# Minibinder design against a Planococcus Rep protein

A phenylalanine, set just after an arginine on a target helix, is the landmark of this site. Its ring joins other nonpolar side chains in a patch bordered by charges of both signs. The target is an initiator Rep protein WH1 domain-containing protein from Planococcus, and the sequence shown may be one domain of it.

Target sequence: MGVFILEHQIINEGKYMMEIYQGNALTEMEKKIIFIVASLVNKTDQEDQTYELPIDELYRFLELEGLNSHLQFKEIIDELMSKVVEIPREDGGWLMTHWLASVKYIKDTEVIQFTFSSKLMPYFLQLKRYLFNCKS

The starting minibinder, 78 residues long: MTKEEKREVVREALVEKLKEIKKEKGKEVDPDKYSIFTLFVTVMDESEVNVEDVAKKAGLTKEEFEEAVHEAKNNPYQ

Folding the sequences together gives this model.
């Protein structure tokens, strides 16, 4: 009984998160970043899971090319990480958080590391299949 | 079908679909610059893409296709 209630709450709250994602709060570039990182999520992942993407593949996906690609990427991330996500909870309260908890580049590596807000991870873990079909 | 064979048919289906999408925009695709994972997310980022249709081109169910993409996540350069 309690397990079914908790899953129902996570599913409903996650659907609200997806409505925010699909709305006007995020730019198209920000949506693409969340989409590609979310596509790495496995249902067995931890809430603090680190995700990695090769820089050249990430920038190719974002269509960032040329000498200014790193600067452009950092500006997009700065804006995205400044945005607050407010999710009404099924218990009558609310959650305020951000999409990404961290984005990290270590000099001379070929990857960028991402973590989602640990508070959003239960939604990503439950709703992975919906993210593959959310675009459009 | 082996894992390697599944990866090959999945990659071929994704390359074909990406070329179709980019042709409508007058763009060419260099498939050697894409991993299977990056092909997948690029194709799925385009609206109106049906995963089942792409999986059918690879001779796979939706679930088999998604499993092959999941396995490719751990090896993004293939």
């Amino acid at each position: 009984m309690g397990v079914f209630i908790l899953e129902h709450q996570i599913i409903n709250e996650g659907k609200y998160m997806m409505e925010i994602y699909q709305g006007n709060a995020l730019t198209e570039m920000e949506k693409k970043i969340i989409f590609i990182v979310a596509s790495l999520v496995n249902k067995t992942d931890q809430e603090d899971q680190t995700y990695e993407l090769p820089i050249d593949e990430l920038y190719r996906f974002l269509e960032l090319e040329g000498l200014n690609s790193h600067l452009q990427f950092k500006e997009i991330i700065d804006e995205l990480m400044s945005k607050v996500v407010e999710i009404p909870r099924e218990d009558g309260g609310w959650l305020m958080t951000h999409w990404l908890a961290s984005v990290k580049y270590i000099k001379d590596t070929e990857v960028i590391q991402f973590t989602f807000s640990s508070k959003l991870m239960p939604y990503f873990l439950q709703l992975k299949r919906y993210l593959f079909n959310c675009k459009s | 079908m082996t894992k390697e064979e599944k990866r090959e048919v999945v990659r071929e289906a994704l390359v074909e679909k990406l070329k179709e999408i980019k042709k409508e925009k007058g763009k060419e695709v260099d498939p050697d610059k894409y991993s299977i994972f990056t092909l997948f997310v690029t194709v799925m980022d385009e609206s109106e893409v049906n995963v089942e249709d792409v999986a059918k081109k690879a001779g796979l169910t939706k679930e088999e296709f998604e499993e092959a993409v999941h396995e490719a996540k751990n090896n993004p350069y293939q």

All structures here are computed, and so is every verdict on whether a swap helps, harms or maintains binding; nothing was measured.

The binder's second helix initially lies across target F35, I36, L40 and F61. The loop before it meets target E57 and R60, while the binder's C-terminal region reaches target S39, N42 and P54. Each candidate is compared with the parent sequence, meaning the best design so far. Swaps always refer to binder residues.

## 1. Y34D + F37E

Y34D + F37E ranks far lower than the parent sequence. Binder Y34, in the loop before helix 2, rests against target R60, and F37, on that helix, covers target I36, S39 and L40. The candidate has no reliable modelled placement. Aspartate could in principle pair with arginine, but glutamate brings a charge to a largely nonpolar patch, a plausible cost.

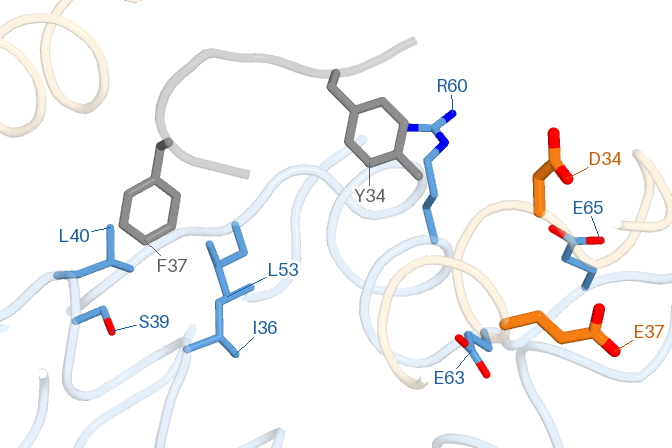
F37E and Y34D laid onto the earlier pose near target I36, L40 and R60, with old side chains gray, new ones orange and target residues blue. Only one of the repeated predictions is pictured each time, with dashes for its possible hydrogen bonds; a bond that most other predictions lack is treated as absent in the text.

## 2. S35N + K62H

With S35N + K62H, the design is a far poorer predicted binder. Loop residue S35 hydrogen-bonds to target E57, whereas K62 on helix 4 only grazes target N133. The model cannot dock this candidate convincingly. Asparagine may present its donor at the wrong angle for the glutamate, though the second swap could also contribute.

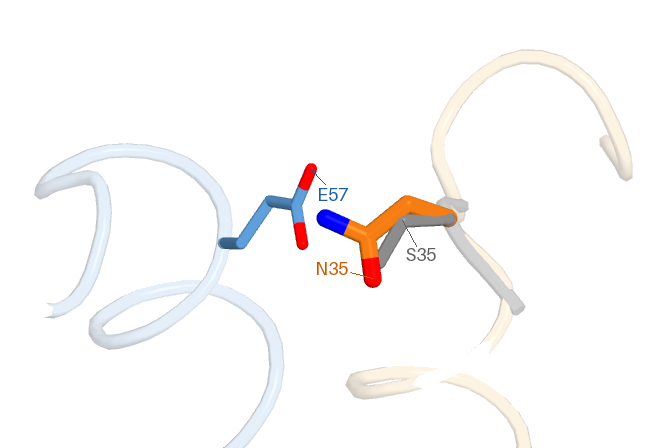
S35N laid onto the earlier pose beside target E57.

## 3. F37Y + V51F

F37Y + V51F underperforms by a wide margin in silico, and its binding geometry is uncertain. Tyrosine keeps the ring but adds a hydroxyl, which may be poorly accommodated near target I36 and L40. V51 on helix 3 has no stable target contact, so any harm from a bulkier residue there might act through the binder's fold.

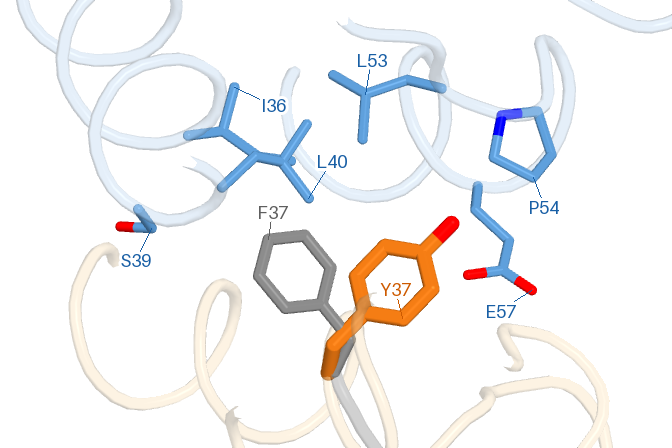
F37Y laid onto the earlier pose among target I36, S39 and L40.

## 4. F37T + V51Y

By the model, F37T + V51Y is much less likely to bind. Again no dependable pose emerges. Threonine is short and polar, and probably cannot cover target I36 and L40 as phenylalanine does. Position 37 seems to favor a large nonpolar side chain, but this candidate and the previous one both put a ring at position 51, which could equally be responsible.

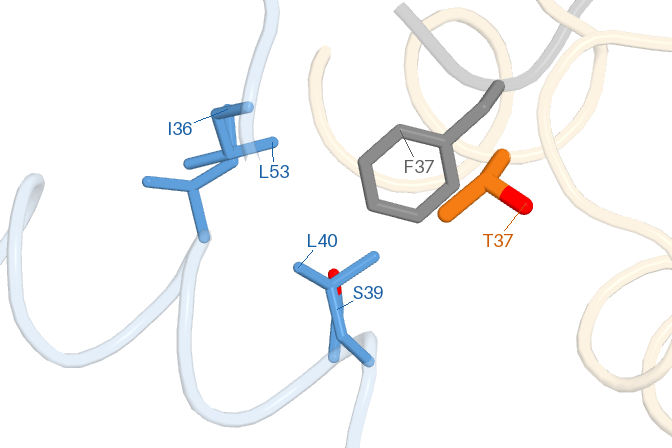
F37T with target I36, S39, L40 and L53.

## 5. V41L + S47T

The ranking falls steeply with V41L + S47T. Binder V41, midway along helix 2, nestles against target I36 and F61; loop residue S47 only brushes target K135. Leucine is also nonpolar but reaches farther, and may crowd a space that suits valine. Without a trustworthy pose, that remains an inference.

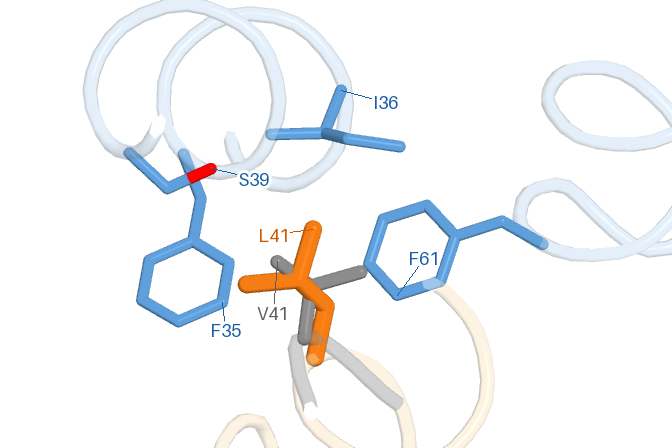
V41L with target F35, I36, S39 and F61.

## 6. F40Y + N50Q

F40Y + N50Q outperforms the parent sequence in silico. Binder F40 on helix 2 leans on target F132, but the more polar tyrosine holds no steady contact. Loop position 50 stays clear of the target with either amide, and binder M44 loosens its contact with target F35. These changes do not explain the gain. Both swaps are carried forward.

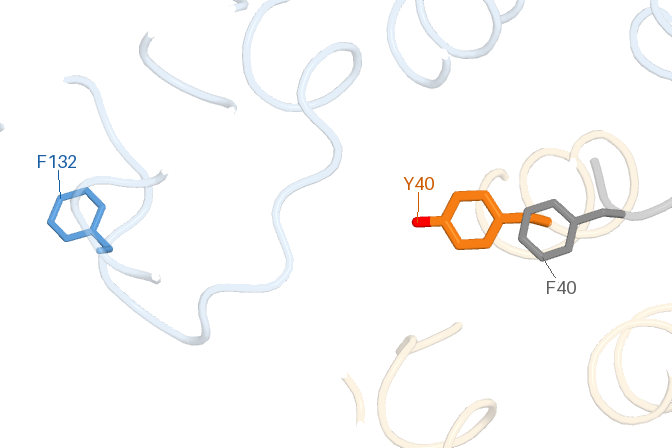
F40Y beside target F132.

## 7. S35E + E63Q

A much poorer predicted binder results from S35E + E63Q, with no well-defined pose. The binder's E63, on helix 4, has no lasting target contact. The likelier culprit is the glutamate at position 35, which replaces a hydrogen-bond donor to target E57 with a repelling negative charge.

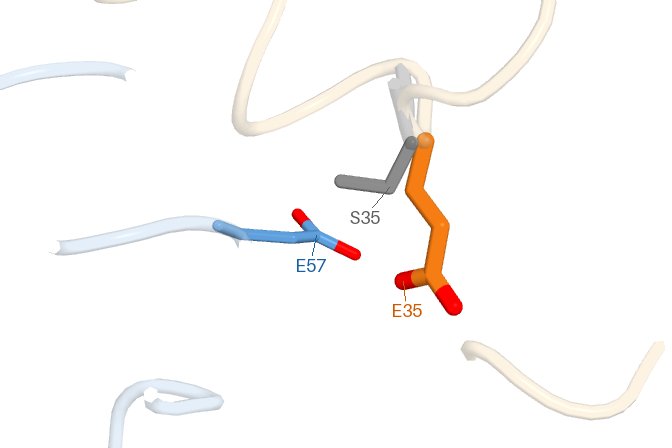
S35E laid onto the earlier pose next to target E57.

## 8. E66L + K73L

E66L + K73L ranks far below the parent sequence, and the model finds no credible arrangement. Binder E66 on helix 4 does not engage the target. K73, in the following loop, hydrogen-bonds to the backbone of target S39 and lies along L40, though it is also near the like-charged target K128. Leucine removes that repulsion but has no side-chain donor, and the two leucines may leave nonpolar surface exposed to water.

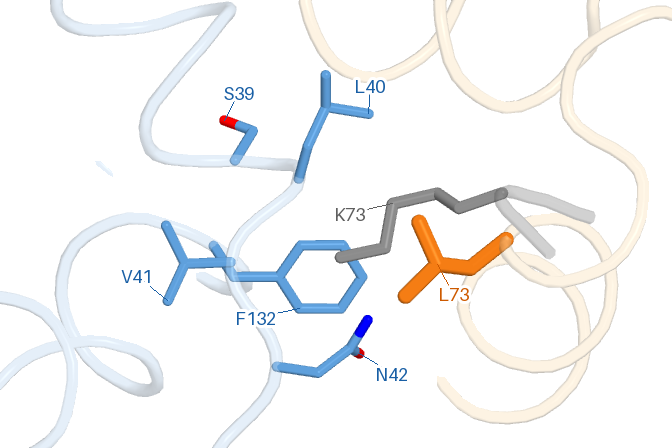
K73L with target S39, L40, V41, N42 and F132.

## 9. K22Y + E66D

The model rates K22Y + E66D as far less likely to bind. Binder K22 on helix 1 forms a salt bridge with target E63, which tyrosine cannot reproduce. Position 66 has no steady contact, but aspartate supports helices less well than glutamate. Either effect might explain why the candidate lacks a reliable pose.

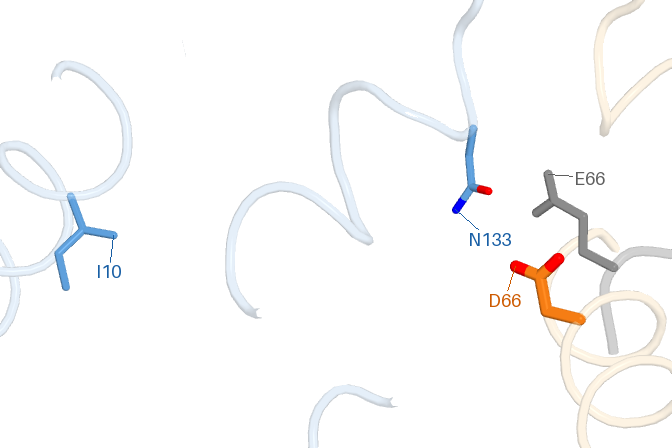
E66D with target I10 and N133.

## 10. K62V + E63D

K62V + E63D ranks about level with the parent sequence. Neither of these helix 4 positions has a stable contact beforehand. In a shifted pose, binder V62 skims target R129 and D63 forms a salt bridge with it. Exposed ion pairs compete with water, which may be why this one brings no clear benefit. Neither swap is kept.

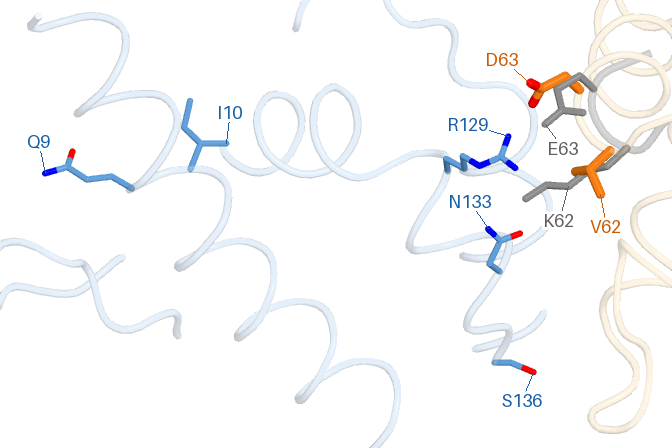
K62V and E63D with target R129, N133 and S136.

## 11. M44E + D45N

On helix 2, M44E + D45N underperforms in silico. Binder E44 contacts target F35 more fully than methionine does and gains a backbone hydrogen bond with target K135. N45 lies against target F35 and F61 but gives up the aspartate's salt bridge to target K32. Binder E46 also ends up near the like-charged target E63. The candidate seems to lose an ion pair while setting polar groups against aromatic rings, a poor exchange.

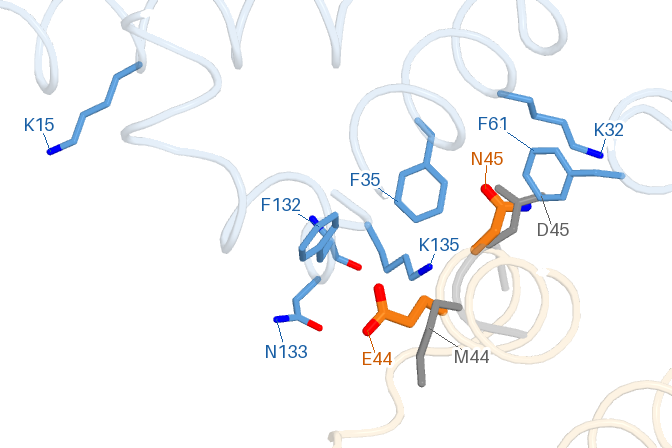
D45N and M44E with target K32, F35, F61 and K135.

## 12. K33L + S47D

Predicted binding drops sharply for K33L + S47D, and no pose is convincing. Binder loop residue K33 lies along target R60 and shares a backbone hydrogen bond with it, while S47 has no steady contact in this parent sequence. Leucine could keep a backbone bond, so the cause is unclear; either swap may alter the shape of its loop.

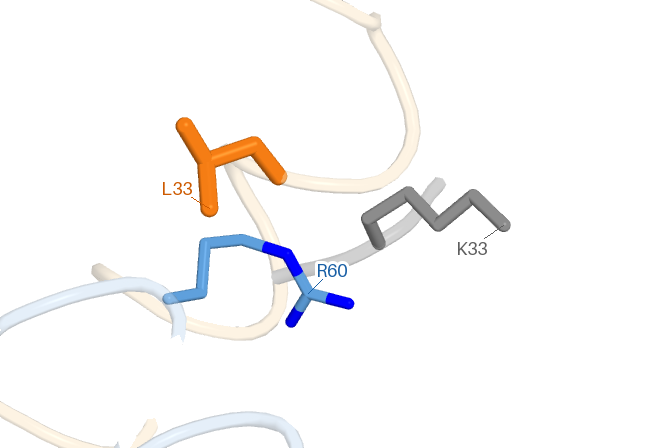
K33L laid onto the earlier pose at target R60.

## 13. D45E + V51K

D45E + V51K is a far poorer predicted binder and cannot be placed with confidence. Binder D45 pairs with target K32 and touches F61. Glutamate retains the charge but extends it, perhaps awkwardly close to the target's rings. Alternatively, lysine may disturb helix 3 at position 51, which still makes no steady target contact.

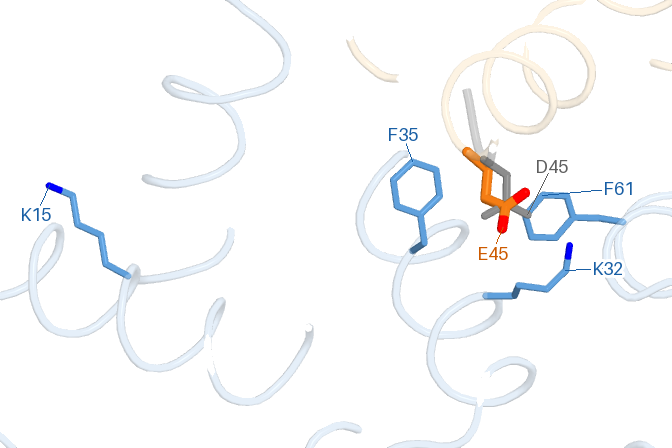
D45E with target K15, K32, F35 and F61.

## 14. D45F + E48D

D45F + E48D ranks higher than the parent sequence. Binder F45 surrenders the salt bridge to target K32 and instead fits against target E28, K31, K32, F35 and F61. A ring suits this spot, since it can meet both the aromatic residues and the carbon stems of the charged ones. Loop position 48, previously free, now touches target K135.

The pose shifts, bringing binder T42 onto target F61 and M44 onto F35. Binder T38 lies less closely against target E57, and E46 approaches the like-charged target E63. Broader nonpolar burial probably drives the gain, although D45F is not tested alone. Both swaps join the parent sequence.

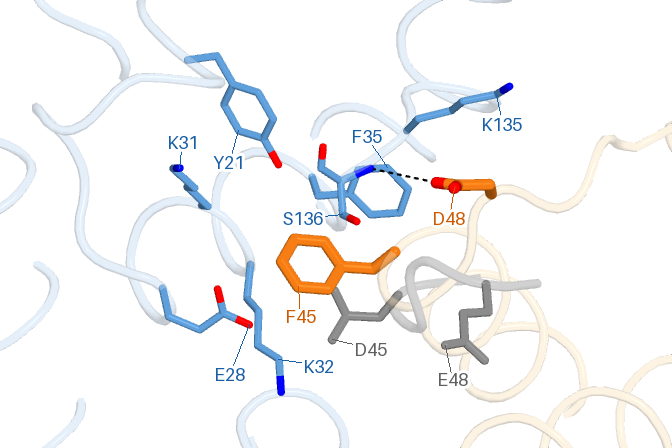
D45F and E48D with target E28, K31, K32, F35 and K135.

## 15. K27E + H70L

K27E + H70L is less likely to bind, by the model. Binder loop residue K27 just reaches target E63, and glutamate there sets acid against acid. On helix 4, H70 hydrogen-bonds to target N42, whereas leucine makes no steady contact. The pose moves, and binder K73 loses its bond to the target S39 backbone. Repulsion and unreplaced hydrogen bonds could both contribute.

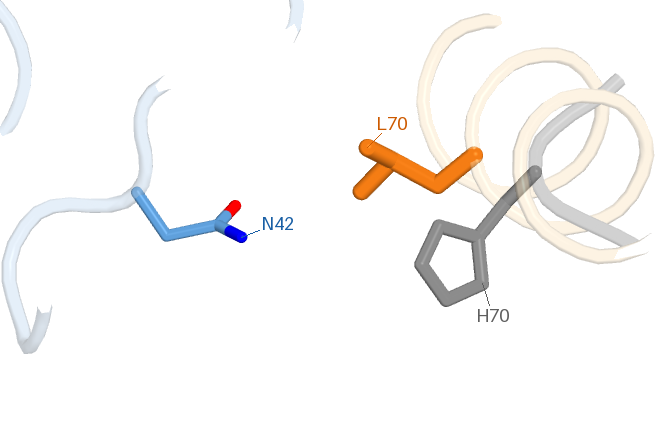
H70L beside target N42.

## 16. S35H + K62V

S35H + K62V outperforms the parent sequence by a large margin in silico. Binder H35 replaces serine's hydrogen bond to target E57 with one involving the backbone, and also rests against that glutamate. Position 62 has no steady target contact before or after.

The pose shifts and the binder's tail engages: N74 forms a backbone hydrogen bond with target N42, N75 bonds to the target E52 backbone, and P76 settles on target L40. Binder F37 leaves target I36, and the hydrogen bonds from H70 and K73 disappear, so those contacts are apparently replaceable. Histidine is the likelier contributor, because K62V also appears in the neutral candidate 10, but neither swap is isolated. Both are retained.

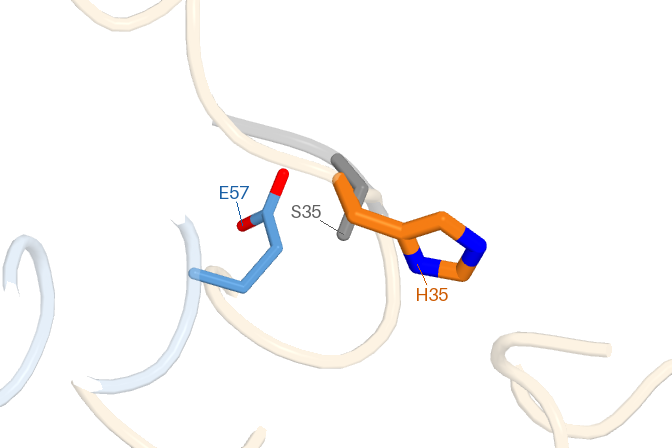
S35H beside target E57, with the old binder laid onto the new pose.

## What the target wants from a binder

Candidate 16 is the best design overall, carrying S35H + F40Y + D45F + E48D + N50Q + K62V. It ranks far higher than the start, and its predicted interface is confident.

Final sequence: MTKEEKREVVREALVEKLKEIKKEKGKEVDPDKYHIFTLYVTVMFESDVQVEDVAKKAGLTVEEFEEAVHEAKNNPYQ

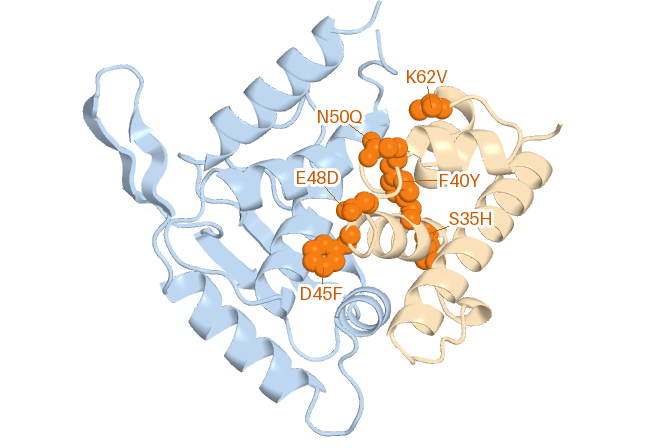
The whole final complex, with the target pale blue, the binder pale orange and side chains that differ from the start as orange spheres.

The predictions favor a largely nonpolar face on binder helix 2. Phenylalanine at 37 covers target S39 and L40, a compact valine at 41 meets target F35, I36 and F61, and methionine at 44 reaches target I11 and F35. At 45, an aromatic ring spanning target F35, F61 and the adjacent charged residues is preferred to an acid or amide.

Around that core, they favor histidine at binder 35 and threonine at 38 for target E57, with K33 and Y34 lying against target R60. Binder lysines at 22 and 27 pair with target E63. Binder E46 now bridges to target K32, though it remains near target E63. The tail adds hydrogen bonds from N74, N75 and Q78 to target N42 and E52, while P76 covers target L40 and Y77 lies on target L53, P54 and E57.

The predictions argue against acids facing target E57 or E63, polar replacements at binder 37, a longer side chain at 41, and large residues in place of V51. Every candidate pairs two swaps, so these preferences are inferences about individual positions, best supported where the contacts and the chemistry agree.